# Nanobody substitutions against a Vannielia litorea response regulator

The target is a response regulator from Vannielia litorea: MTTVLILEDDLEFANLLKMGLESRGHEAEIVRSSHLAIERLEQGGIGMVLADIYIKEGGAPVPDGGLRLTGMITKARLSVRPPDWAKVPVVVITGALPRPGQSEILSVASSLGADGVLAKPFTPDDLHMEMLRLLPEID

Starting nanobody, numbered sequentially along the chain: EVQLVESGGGLVQPGGSLRLSCAASGGTFSTLLFGWFRQAPGKEREFVAAIMWYIGLTAYADSVKGRFTISADNSKNTAYLQMNSLKPEDTAVYYCAKISDSPDFDWGQGTLVTVSS

The two are predicted to dock like this:
Amino acid sequence: MTTVLILEDDLEFANLLKMGLESRGHEAEIVRSSHLAIERLEQGGIGMVLADIYIKEGGAPVPDGGLRLTGMITKARLSVRPPDWAKVPVVVITGALPRPGQSEILSVASSLGADGVLAKPFTPDDLHMEMLRLLPEID
Amino acid sequence: EVQLVESGGGLVQPGGSLRLSCAASGGTFSTLLFGWFRQAPGKEREFVAAIMWYIGLTAYADSVKGRFTISADNSKNTAYLQMNSLKPEDTAVYYCAKISDSPDFDWGQGTLVTVSS
Repeated sequence: MTTVLILEDDLEFANLLKMGLESRGHEAEIVRSSHLAIERLEQGGIGMVLADIYIKEGGAPVPDGGLRLTGMITKARLSVRPPDWAKVPVVVITGALPRPGQSEILSVASSLGADGVLAKPFTPDDLHMEMLRLLPEID
Repeated sequence: EVQLVESGGGLVQPGGSLRLSCAASGGTFSTLLFGWFRQAPGKEREFVAAIMWYIGLTAYADSVKGRFTISADNSKNTAYLQMNSLKPEDTAVYYCAKISDSPDFDWGQGTLVTVSS
């Protein structure tokens, strides 16, 4: 069992992810901004972050999404005394890739410190396999 | 829509330095995630460096760490790539981009860097 923190502003999609995680015996908590995600991480008990890199405000992308959250976690990991909450795996969710082999967003996410990336659309099995890769103690 | 114009490319000897500029218009630079990419002949475009200005985070491809430095000047709406200790394998067209969740980033037209003796 792992508590997954989900950064997503599409609450319908976020709740589908939460239901999928709970059906496999995990817990999930949903936040809608990178600031709120950090506040929650600081309270402890989160085992993994799943972050949509694209958070909208008024229909436009804003810098308070999954790439910002990934960067903030990486900055904390690189500090002299990294907090425990900065050591959890971060998986970034991105929008559909229009062409095979286009990887610029994936390269950016990886270089900012993401431990995994899932491109929409993805299945509950895809999410589970990524969790198994990143959290090998999960049954 | 953000318009991007790169400059500063040219011919340089191995071990030399160049500074690339990327001037942005049509948007607010301080809220942008900016990156540099490069494409050598016959190869896929590859990530070089990114800057997330408002949290002071930079990221680099392993092949350029320690040699390249990305920076930004918000008063001029301009990102920079300082390239030191240049090698022949750094030869490429260099592009700047506004990075977004869209697969169609806002790209500049590119500036050629040639590293040759």

All structures and binding effects here are computed predictions that only experiments could confirm.

1. G56D leaves predicted binding essentially unchanged. The CDR2 glycine has no lasting contact with the target, and aspartate only grazes target K75, probably too loosely for the opposite charges to matter. The starting sequence remains the working design.

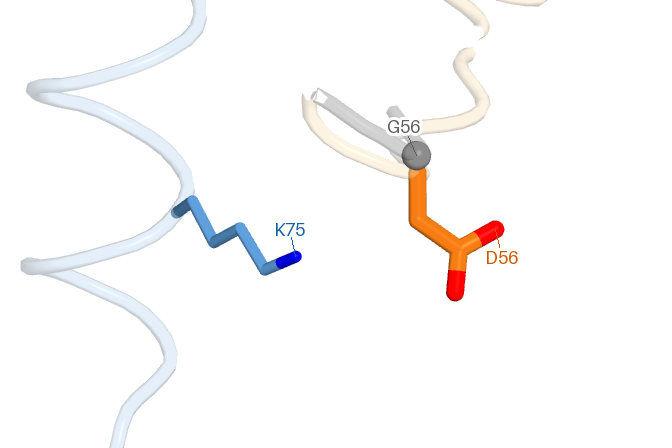
G56D beside target K75, with the old side chain gray, the new one orange and target residues blue. Throughout, dashed lines are the polar contacts of just the one model drawn; a bond that most other predictions lack is treated as absent in the text.

2. With Y54S, predicted binding is about the same. The binder's CDR2 tyrosine lies against target R68, whereas the short serine loses touch with the target. That ring contact seems dispensable here, but the substitution is not kept.

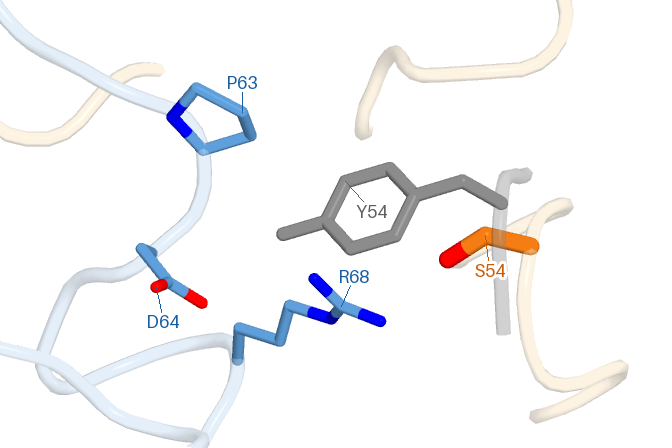
Y54S with target P63, D64 and R68.

3. L33K greatly reduces predicted binding. The CDR1 leucine rests against target L67, and the lysine mutant cannot be placed reliably on the target. A likely reason is the cost of burying a charge against a hydrophobic surface.

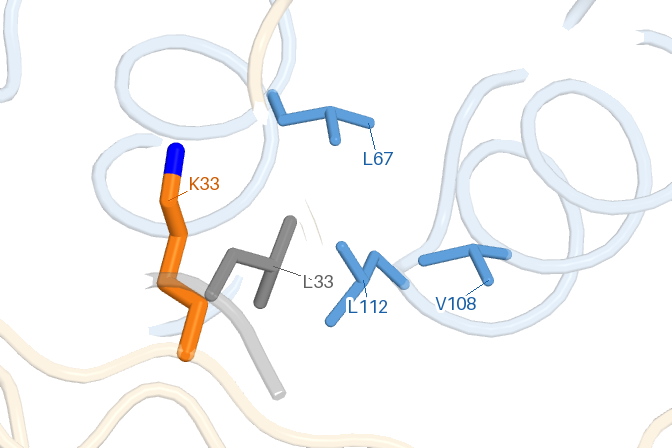
L33K with target L67, V108 and L112.

4. I99V improves predicted binding. Shortening this CDR3 side chain removes its contact with target V108, and binder I55 leaves target M72. However, binder L32 now meets target L67 and R68, and binder D104 forms a salt bridge with target R99. The smaller valine may let the surrounding loops settle more favorably. This becomes the working design.

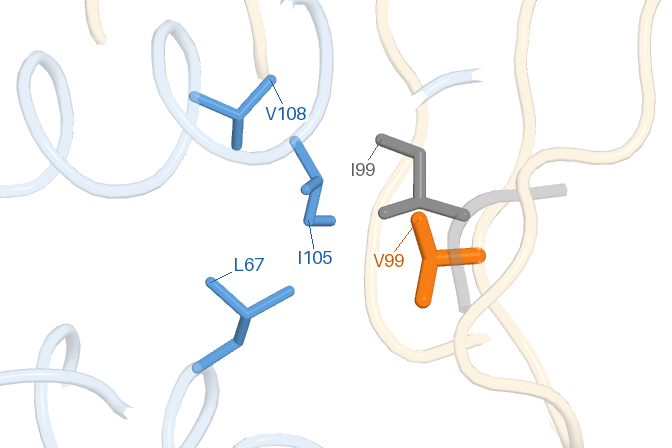
I99V with target L67, I105 and V108.

5. For L33Y, predicted binding is sharply reduced. In the working design, binder L33 sits against target V108. Tyrosine merely brushes target L67, and binder F37 loses V108 too, although binder I55 regains target M72. The ring is probably too bulky for this spot.

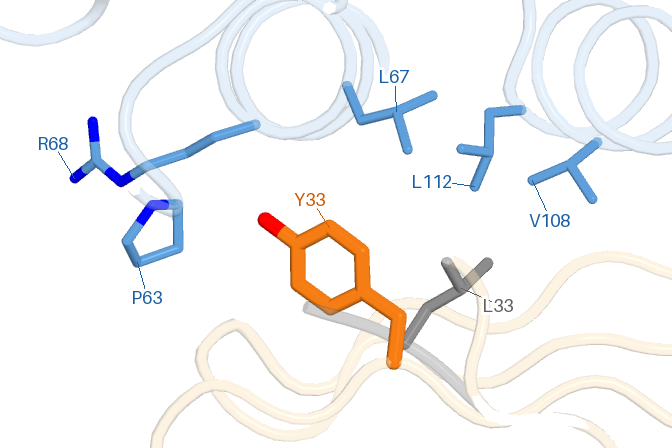
L33Y with target P63, L67, R68, V108 and L112.

6. M52Y and P103R together greatly reduce predicted binding. Beforehand, CDR2 M52 contacts target L112 and CDR3 P103 lies against target Y54. The mutant has no dependable modelled placement, so the contacts cannot show which substitution is responsible.

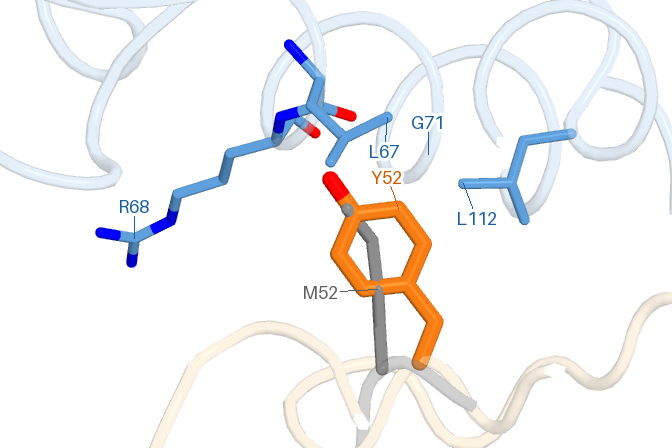
M52Y with target L67, R68, G71 and L112.

7. Combining D101W with F105Y leaves predicted binding much reduced. In CDR3, D101 only skims target P61, while F105 nestles against target E104, I105 and V108. Both replacements add bulk and might crowd the interface, but the mutant's position is too uncertain to tell.

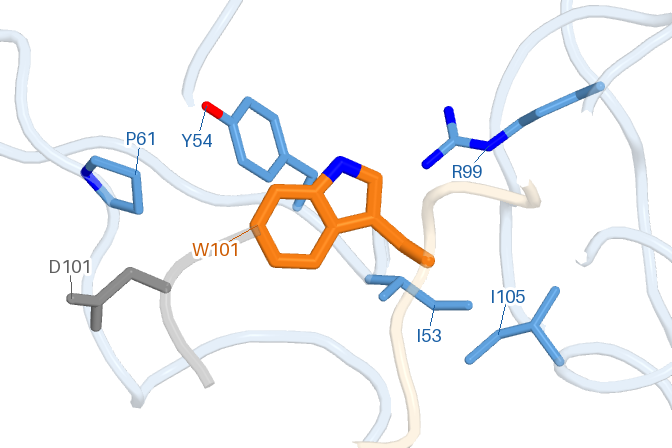
D101W laid onto the earlier design's pose, with target I53, Y54, P61, R99 and I105.

8. F105V strongly reduces predicted binding. Valine keeps target I105 and picks up G101, but gives up E104 and V108. The salt bridge from binder R45 to target E104 also disappears, and a new backbone hydrogen bond from binder P103 to target Y54 does not compensate. Valine seems too small to cover this helix.

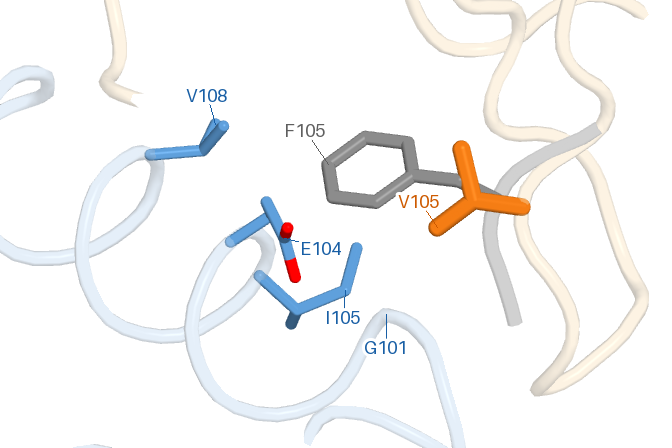
F105V with target G101, E104, I105 and V108.

9. With L33F plus V99I, predicted binding is greatly reduced. Binder F33 reaches target L67, V108 and L112, the restored I99 touches V108, and binder D101 gains target I53. Yet binder L32 loses target L67 and R68. Extra bulk in the center may make local contacts while holding a neighbor away.

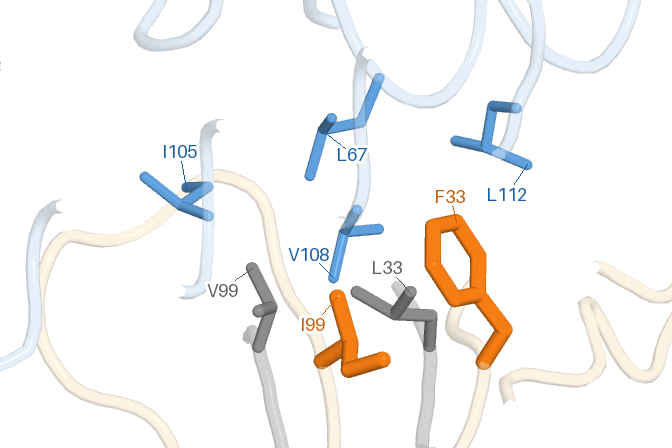
L33F and V99I with target L67, I105, V108 and L112.

10. The M52E and L57I mutant shows severely reduced predicted binding. Both original CDR2 residues contact target L112, and binder L57 also covers target G71 and T74. No trustworthy arrangement emerges for the mutant. A charge beside a leucine could be costly, as could isoleucine's different branching.

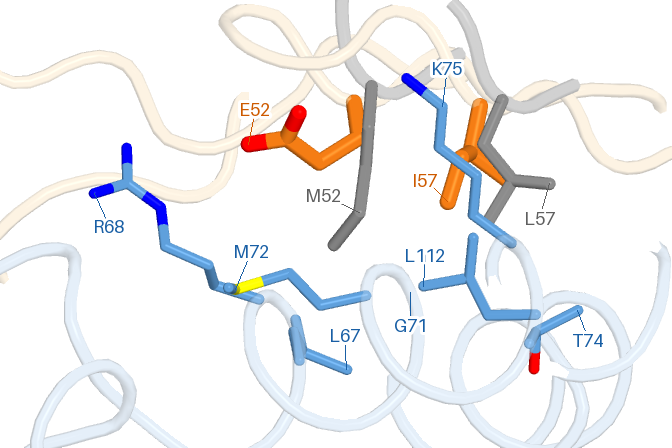
L57I and M52E with target L67, R68, G71, M72, T74, K75 and L112.

11. D104K with F105L reduces predicted binding. Reversing the charge removes the salt bridge to target R99, while leucine retains target E104 and I105 but misses V108. Binder R45 also loses its bridge to target E104, and binder Y54 leaves target R68. Either substitution could account for the decline.

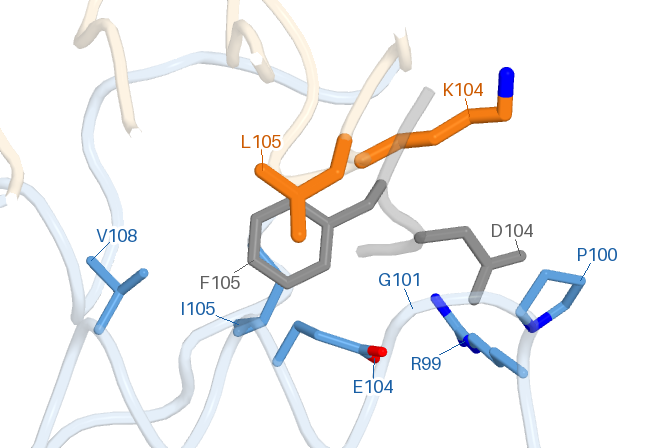
F105L and D104K with target R99, P100, G101, E104, I105 and V108.

12. When M52Y is paired with D104E, predicted binding is greatly reduced. Tyrosine hydrogen-bonds to the backbone of target L67 and contacts G71 and L112, but glutamate, despite keeping the charge, hardly engages target R99. Binder A59 and P103 gain contacts, while binder F37 and Y54 lose target V108 and R68, respectively. The larger side chains may shift the overall fit.

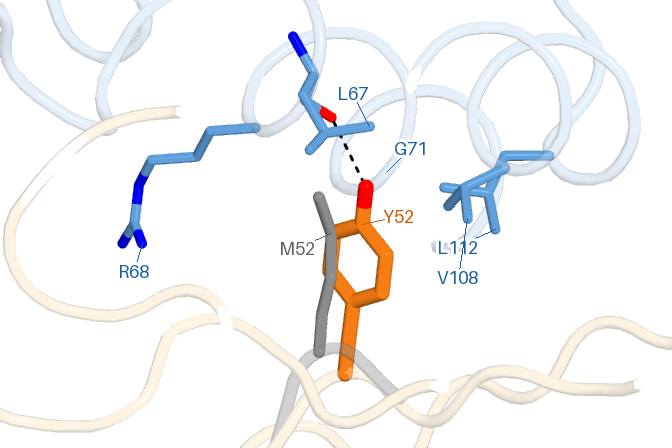
M52Y with target L67, R68, G71, V108 and L112.

13. L32Q reduces predicted binding. The CDR1 leucine leans on target L67 and R68, and the polar glutamine holds neither. Binder M52 also loses target L112, and binder D104 its bridge to target R99, suggesting that a hydrophobic residue here steadies the wider interface.

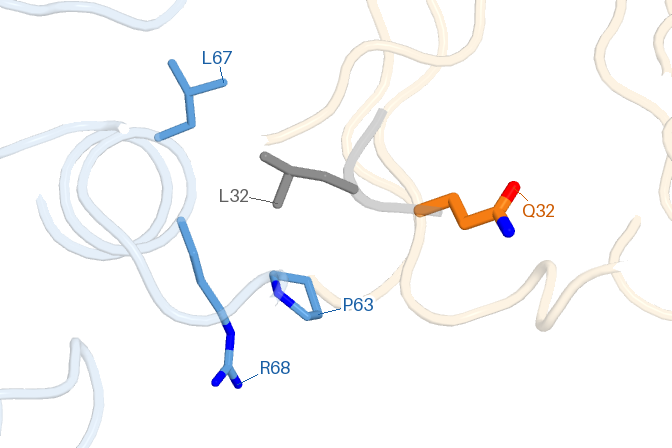
L32Q with target P63, L67 and R68.

14. With Y54F and G56D, predicted binding is improved. Phenylalanine keeps target R68, and position 56 still only grazes target K75. Binder I55 trades target G71 for M72, while binder L32 and M52 lose target L67 and L112, respectively. These contacts do not clearly explain the gain. G56D was neutral in the starting design, but Y54F is untested alone, so the credit stays with the pair. Both enter the working design.

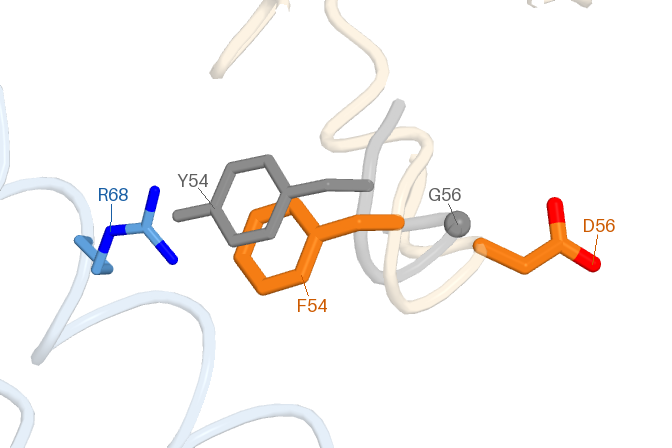
Y54F and G56D with target R68.

15. D101S leaves predicted binding effectively unchanged. Aspartate and serine both skim the target loop at P61, V62 and P63, so the charge at this CDR3 position appears to matter little. The working design keeps D101.

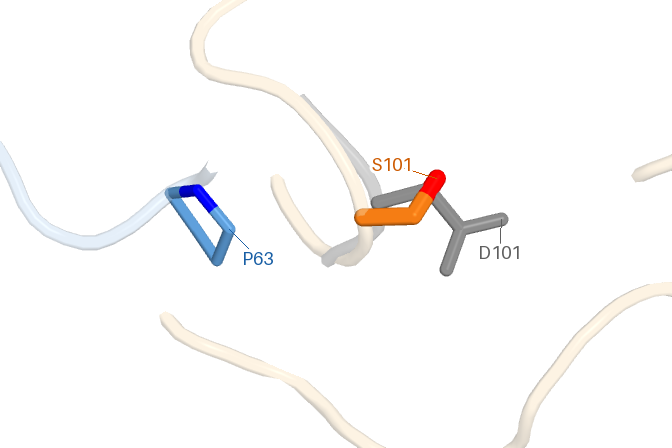
D101S with target P63.

16. F34W together with W53Q improves predicted binding. Neither position, in CDR1 and CDR2 respectively, consistently touches the target before or after. Elsewhere, binder I55 regains target G71, binder D56 makes a backbone hydrogen bond to target K75, and binder P103 adds target P61. The effect is presumably indirect, perhaps through loop shape. Both substitutions are carried forward.

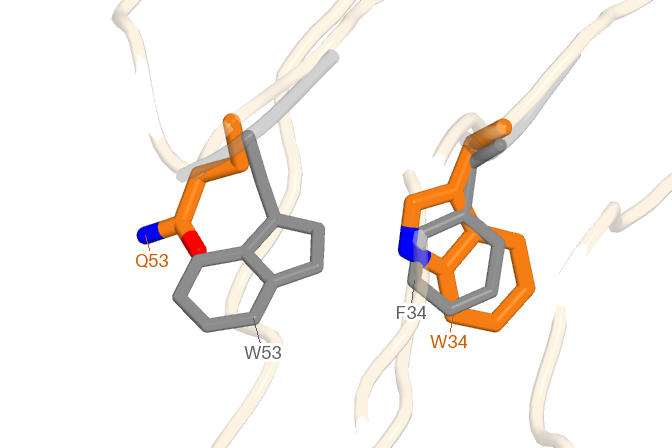
F34W and W53Q, with no target residue close enough to be drawn.

17. For A50Q plus P103R, predicted binding is greatly reduced. In CDR2, alanine's light touch on target V108 gives way to glutamine against target L112. In CDR3, arginine exchanges proline's contacts with target Y54, P61 and V62 for target I55. Binder F37 loses target V108, and binder F54 and I55 lose target M72. Either larger, polar residue could be disturbing the hydrophobic fit.

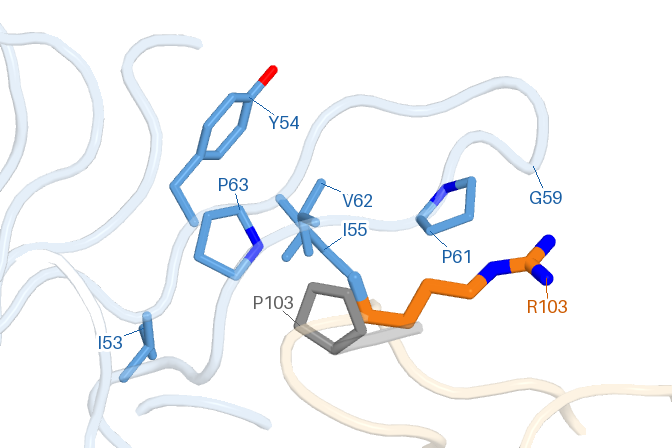
P103R with target I53, Y54, I55, G59, P61, V62 and P63.

The best design is mutant 16, which carries F34W, W53Q, Y54F, G56D and I99V and has greatly improved predicted binding over the start: EVQLVESGGGLVQPGGSLRLSCAASGGTFSTLLWGWFRQAPGKEREFVAAIMQFIDLTAYADSVKGRFTISADNSKNTAYLQMNSLKPEDTAVYYCAKVSDSPDFDWGQGTLVTVSS

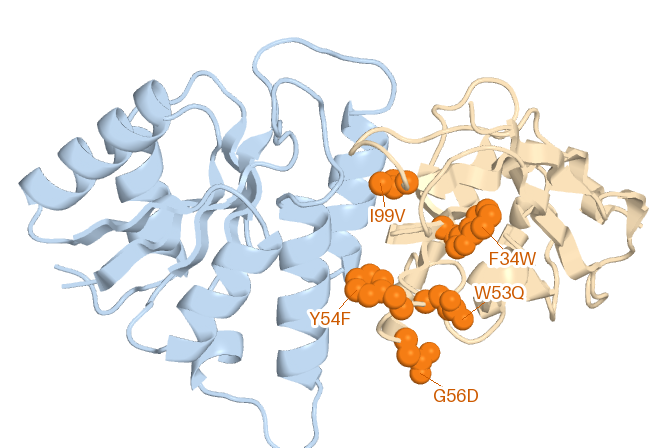
The final complex, with the target pale blue, the binder pale orange and side chains that differ from the start as orange spheres.

Against this target, the predictions favor a closely fitted hydrophobic surface over two helices, supported by salt bridges. Binder L33, F105 and framework F37, F47 and W107 cover the target helix around E104 and V108. Binder L32, M52, F54, I55 and L57 cover the target stretch from L67 to K75, and binder P103 meets target Y54, P61 and V62. The charged pairs are binder R45 with target E104, and binder D104 with target R99.

On the binder, the predictions prefer leucine at 32 and 33, valine at 99 and phenylalanine at 105, along with the pairs F54/D56 and W34/Q53. They also support keeping M52, P103 and D104, though those were changed only in double mutants. They disfavor a charge or ring at 33, a polar residue at 32 and a smaller side chain at 105. Added bulk within the interface is generally predicted to hurt, even when it creates new contacts.